Researcher: The target is an oxidoreductase from the TACK group, possibly one domain of it: MAQQIFILRDPLRCSGCRLCEVACSLHHEGTVWPEASRIRVFELYPGVDVPQTCAQCRDYPCIKACGQAALRVDEKTGAVIVDEAKCTGCGDCVRACPGKVMRLHPKTGKAMVCDLCGGEPECVKACQDAGFHALQVVPYESVALKIYSIFPEEVARRLHETLYGGEEVFLG

The starting minibinder is: MLKKILKELKKVEFSKEKIKEFLEKYEDIDFEVYPPEEVKGGVIEILLYLEDEEGEKGIVFIYFNKKGKYHYMIQ

Modeller: Every structure and outcome here is computed by prediction, not measured in an assay.

Researcher: The first candidate carries binder swaps Tyr34Phe and Gly58Leu. Tyr34 hydrogen-bonds to and rests against target Arg13, while Gly58 grazes target Ser142, Val143 and Ala144. Do they help or hurt?

Modeller: They hurt predicted binding, leaving no reliable pose. Losing the hydroxyl or crowding the glycine site could be responsible.

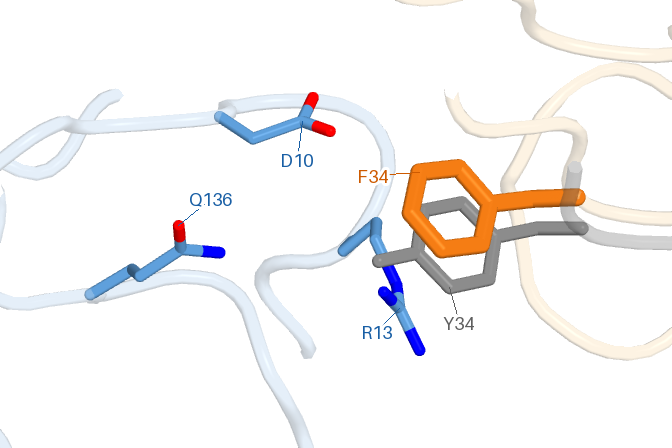
Tyr34Phe near target Asp10, Arg13 and Gln136, with the old side chain gray, the new one orange and target residues blue. The close-ups each come from a single predicted structure, whose polar contacts are dashed; the text goes by what most predictions agree on, which may be fewer bonds.

Researcher: Binder His71 leans on target Thr162. Binder Gln75 pairs backbones with target Ala144 and Leu145, touches Ile147 and hydrogen-bonds to Tyr148. Is binding preserved, improved or reduced following His71Leu and Gln75Asn?

Modeller: Reduced, in the prediction, and placement is uncertain. The shorter asparagine may not reach as far, but the swaps cannot be separated.

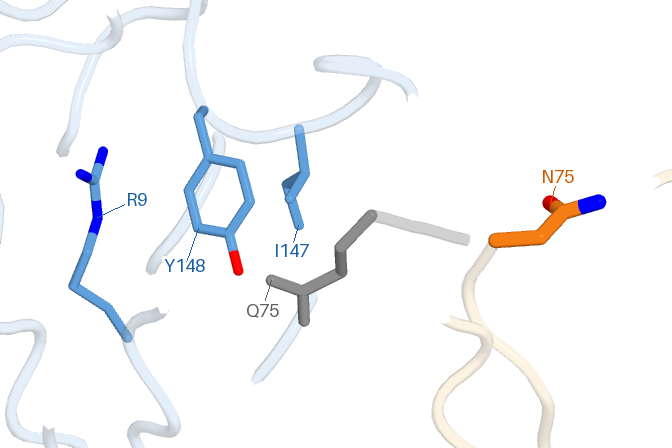
Gln75Asn overlaid near target Arg9, Ile147 and Tyr148.

Researcher: Binder Ile59 sits against target Leu8 and Val143. Determine whether binding rises after Ile59Leu.

Modeller: No, predicted binding falls, with no dependable pose. Isoleucine's branching near the backbone probably suits this strand and its greasy neighbours better.

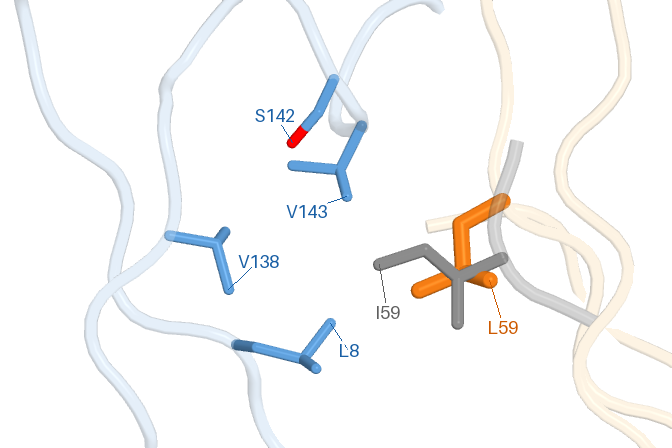
Ile59Leu near target Leu8, Val138, Ser142 and Val143.

Researcher: Binder Phe61 lies on target Leu8 and Asp10, and binder Lys67 has no lasting contact. Are Phe61Trp and Lys67Leu likely to be harmful?

Modeller: Yes, they are predicted to be harmful, and the binder has no clear placement. Tryptophan may be too bulky, though Lys67Leu could contribute.

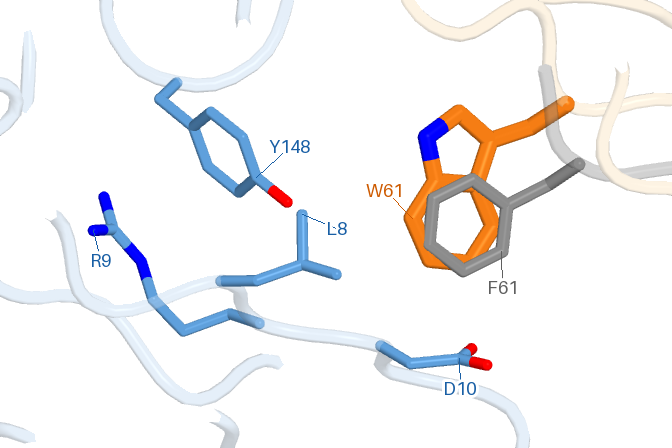
Phe61Trp near target Leu8, Arg9, Asp10 and Tyr148.

Researcher: Binder Glu45 touches target Leu12, close to the like-charged Asp10. Binder Lys69 makes no stable contact. Do Glu45Arg and Lys69Glu help or hurt?

Modeller: They hurt, the prediction says, and the pose is unresolved. Arginine might suit target Asp10, but could repel Arg13.

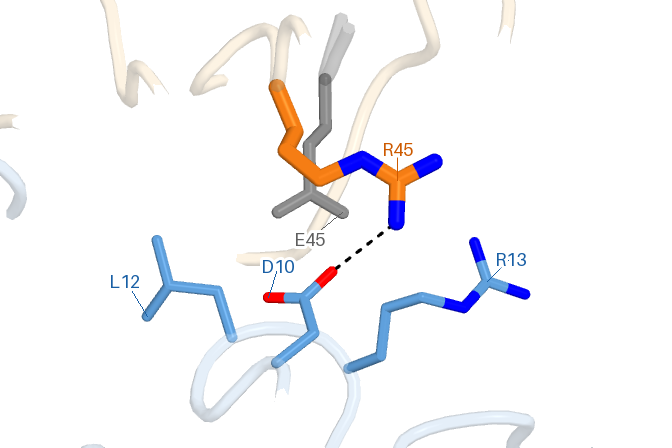
Glu45Arg near target Asp10, Leu12 and Arg13.

Researcher: Binder Tyr34 still meets target Arg13, and binder Glu45 target Leu12. Is binding preserved, improved or reduced following Tyr34Thr and Glu45Phe?

Modeller: Greatly reduced in the model, without a trustworthy pose. Removing both a ring and an acid may leave target Arg13 poorly partnered.

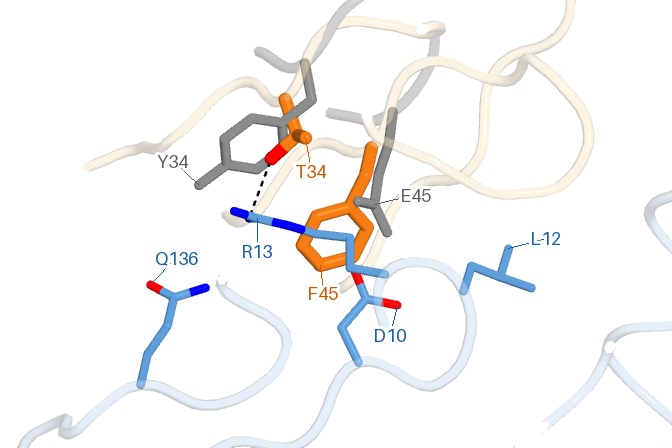
Glu45Phe and Tyr34Thr near target Asp10, Leu12, Arg13 and Gln136.

Researcher: Binder Leu47 brushes target Leu8, Asp10 and Gln136, and binder His71 touches target Thr162. Determine whether binding rises after Leu47Lys and His71Phe.

Modeller: Yes, predicted binding rises, making this the best design so far. Phe71 covers target Arg158, Leu159 and Thr162, while Lys47 sits near the like-charged Arg13. Binder Glu45 gains a salt bridge to target Arg13 as binder Tyr34 lets go of it, and binder Tyr63 gains a hydrogen bond to target Asp10. The nonpolar ring plausibly suits the target helix, though either swap could contribute.

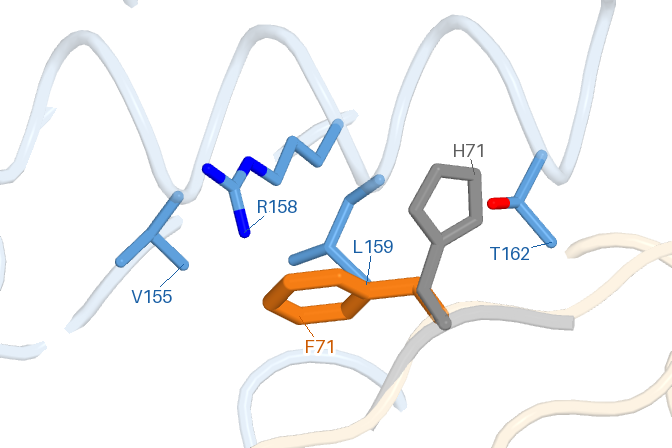
His71Phe overlaid near target Val155, Arg158, Leu159 and Thr162.

Researcher: Binder Phe71 now covers that helix, and binder Ile74 skims target Leu145 and Lys146. Are Phe71Leu and Ile74Leu likely to be harmful?

Modeller: Yes, severely so in the prediction, which finds no firm pose. Leucine may lack the ring's breadth, although Ile74Leu is not cleared.

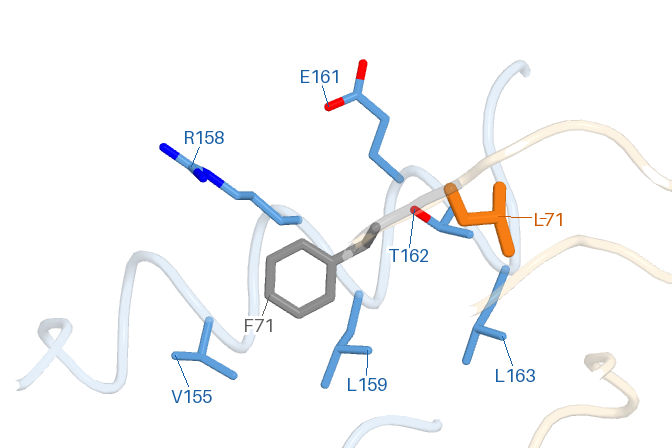
Phe71Leu overlaid near target Val155, Arg158, Leu159, Glu161, Thr162 and Leu163.

Researcher: Does Phe71Gln alone, replacing the ring on target Arg158, Leu159 and Thr162, help or hurt?

Modeller: It hurts predicted binding badly, and no pose is convincing. This isolates position 71, where a flexible polar amide probably cannot replace a flat hydrophobic face.

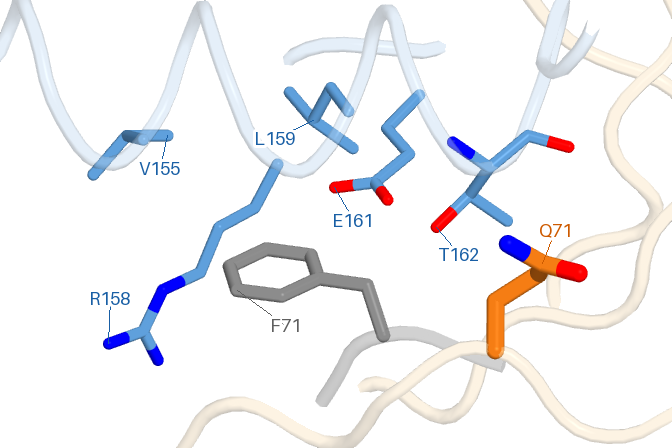
Phe71Gln overlaid near target Val155, Arg158, Leu159, Glu161 and Thr162.

Researcher: Binder Glu56 forms a salt bridge with target Arg58 and touches Leu145. Binder Phe61 covers target Leu8 and Asp10. Is binding preserved, improved or reduced following Glu56Ile and Phe61Gly?

Modeller: Sharply reduced, as modelled. Neither new residue keeps a stable contact. Losing a charge pair and a ring probably both cost something.

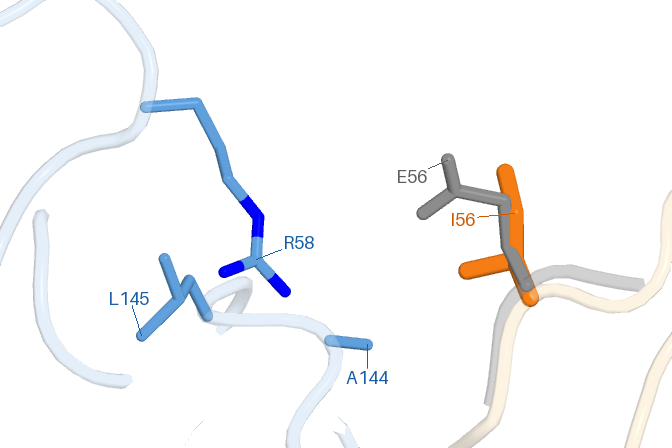
Glu56Ile near target Arg58, Ala144 and Leu145.

Researcher: Determine whether binding rises after Phe61Asn alone, at the same site over target Leu8 and Asp10.

Modeller: No, predicted binding falls steeply. Asn61 only grazes target Asp10. Binder Glu37 gains a salt bridge to target Arg13, but binder Glu56, Lys57 and Asn65 lose their polar links. Phenylalanine's size and greasiness seem to steady the whole strand.

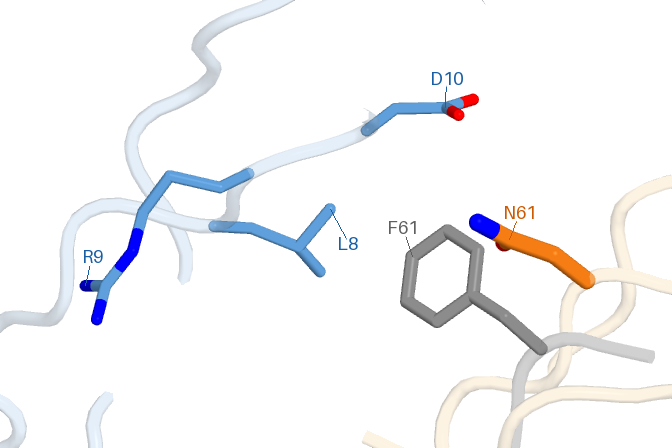
Phe61Asn near target Leu8, Arg9 and Asp10.

Researcher: Binder Met73 now rests on target Pro11, and binder Ile74 lightly touches target Leu145 and Lys146. Are Met73Leu and Ile74Met likely to be harmful?

Modeller: No, they are predicted to be beneficial, and this becomes the best design so far. Leu73 stays on target Pro11, while Met74 settles against target Leu145 and Lys146, perhaps through its longer reach. Binder Lys47 also leaves target Arg13 and hydrogen-bonds to Gln136. Neither swap can take sole credit.

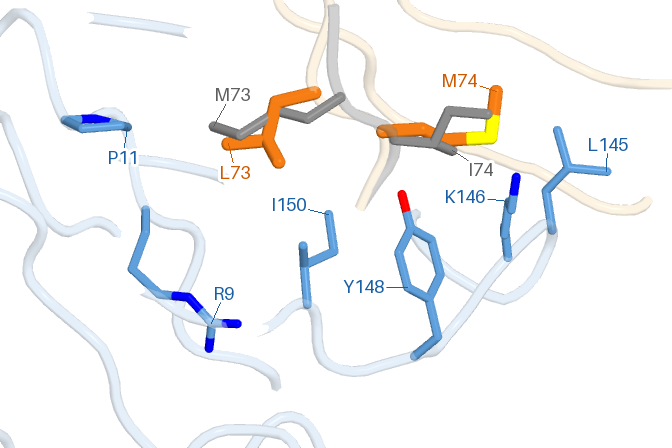
Met73Leu and Ile74Met near target Arg9, Pro11, Leu145, Lys146, Tyr148 and Ile150.

Researcher: Binder Asn65 hydrogen-bonds to the backbone of target Thr162. Does Asn65Asp help or hurt?

Modeller: It hurts predicted binding greatly. Asp65 holds no lasting contact, and binder Lys47 returns toward target Arg13. Asparagine probably donates to a backbone carbonyl, which charged aspartate cannot do.

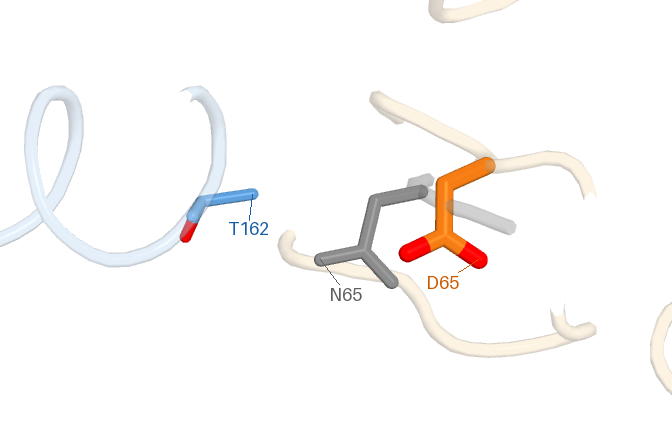
Asn65Asp near target Thr162.

Researcher: Binder Lys69 brushes target Thr162, and binder Phe71 lies across target Val155, Arg158 and Leu159. Is binding preserved, improved or reduced following Lys69Val and Phe71His?

Modeller: Strongly reduced, by the prediction. Neither new residue stays in contact, and binder Tyr63 loses its bond to target Asp10. Histidine may be too small and polar, though Lys69Val could share the blame.

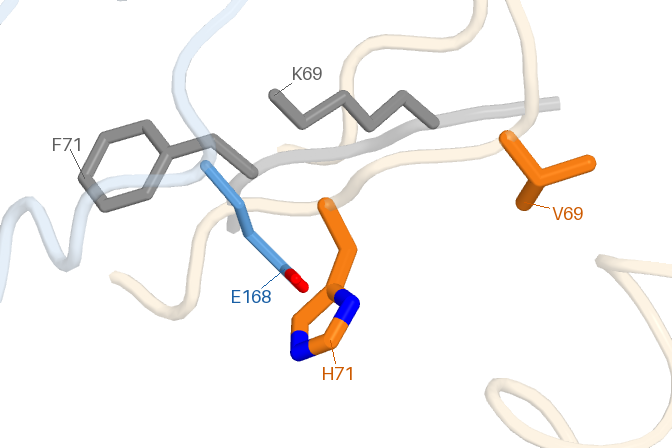
Phe71His and Lys69Val overlaid, with target Glu168.

Researcher: Binder Gly58 now makes a backbone hydrogen bond with target Ser142. Determine whether binding rises after Gly58His.

Modeller: Yes, predicted binding rises, so this is the best design so far. His58 trades that bond for packing against target Ala144. Binder Val43 and Glu45 close onto target Leu12, and binder Gln75 onto target Val143, though binder Lys40 loses its salt bridge to target Asp49. Histidine may add surface and steady the strand, but leucine's earlier paired result leaves open whether other side chains would.

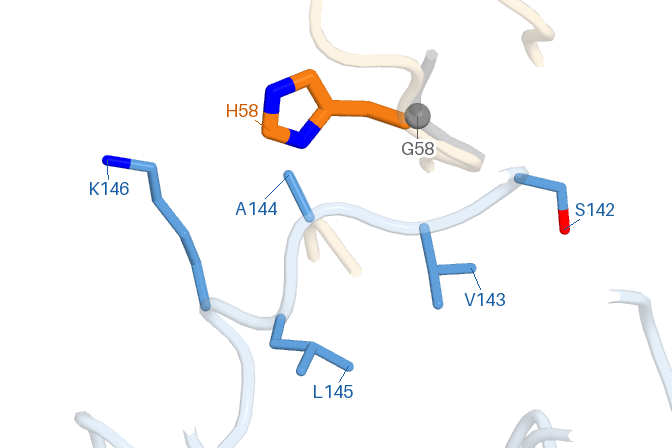
Gly58His near target Ser142, Val143, Ala144, Leu145 and Lys146.

Researcher: Binder His58 touches target Ala144. Binder Tyr63 hydrogen-bonds to target Asp10 and contacts Leu12 and Leu159. Are His58Val and Tyr63Phe likely to be harmful?

Modeller: Yes, very harmful in the model. Both keep their packing, but Phe63 cannot bond to target Asp10, and binder Lys47 shifts from target Gln136 to pair with Asp10, near Arg13. The missing hydroxyl is a plausible cause, though it is not isolated.

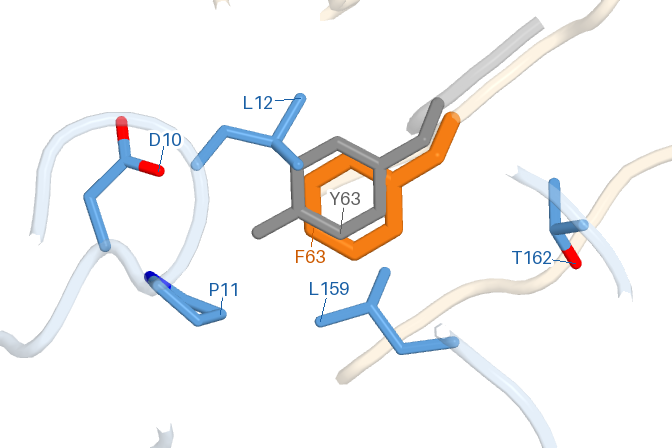
Tyr63Phe near target Asp10, Pro11, Leu12, Leu159 and Thr162.

Researcher: Binder Lys69 has no regular partner, and binder Phe71 covers target Val155, Arg158 and Leu159. Do Lys69Arg and Phe71Leu help or hurt?

Modeller: They hurt predicted binding heavily, leaving placement uncertain. Since Lys69Arg keeps its charge, the lost ring is the likelier cause.

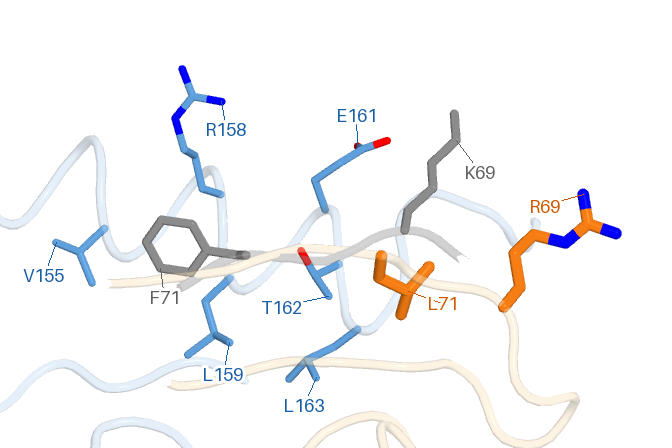
Phe71Leu overlaid near target Val155, Arg158, Leu159, Glu161, Thr162 and Leu163.

Researcher: Binder Lys67 just reaches target Gly166, and binder Phe71 remains on the helix. Is binding preserved, improved or reduced following Lys67Val and Phe71Leu?

Modeller: Much reduced in the prediction, with no secure pose. Leucine at 71 fares poorly alongside every accompanying swap, which points to it without isolating it.

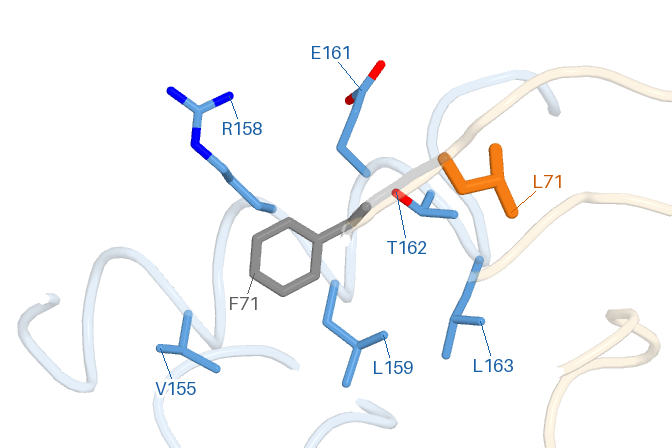
Phe71Leu overlaid beside target Val155, Arg158, Leu159, Glu161, Thr162 and Leu163.

Researcher: Which design is best overall?

Modeller: The one carrying Leu47Lys, Gly58His, His71Phe, Met73Leu and Ile74Met. It has a confidently modelled interface and is predicted to bind far better than the start.

Its sequence is: MLKKILKELKKVEFSKEKIKEFLEKYEDIDFEVYPPEEVKGGVIEIKLYLEDEEGEKHIVFIYFNKKGKYFYLMQ

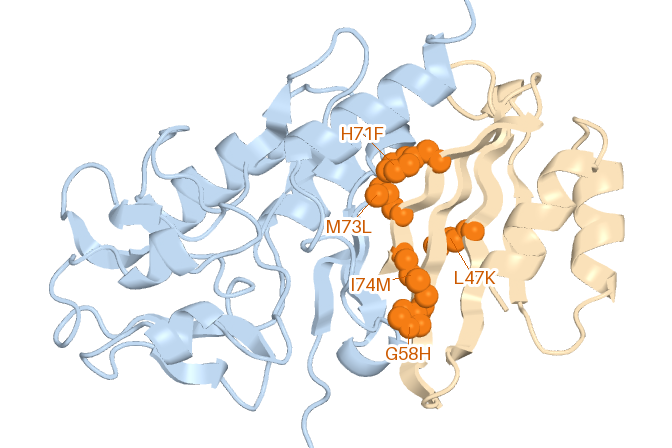
The whole final complex, with the target pale blue, the binder pale orange and changed side chains as orange spheres.

Researcher: What does this target want from a binder?

Modeller: The predictions favor closely fitted hydrophobic side chains on the binder's strands: Phe71 on the target helix at Val155, Arg158 and Leu159, Phe61 over target Leu8 and Asp10, and Ile59 against target Leu8 and Val143. They also favor His58 on target Ala144, and Leu73 together with Met74.

Around that core, they favor well-placed polar groups. Single-swap evidence supports binder Asn65's amide at the target Thr162 backbone. Support is less direct for binder Tyr63's hydroxyl at target Asp10, Gln75 along target Ala144, Lys47 at target Gln136, and the acids Glu45 and Glu56 facing target Arg13 and Arg58.

They disfavor smaller or polar residues at binder positions 61 and 71, leucine at 59 and aspartate at 65. Paired swaps also caution against tryptophan at 61 and removing the hydroxyl at 63.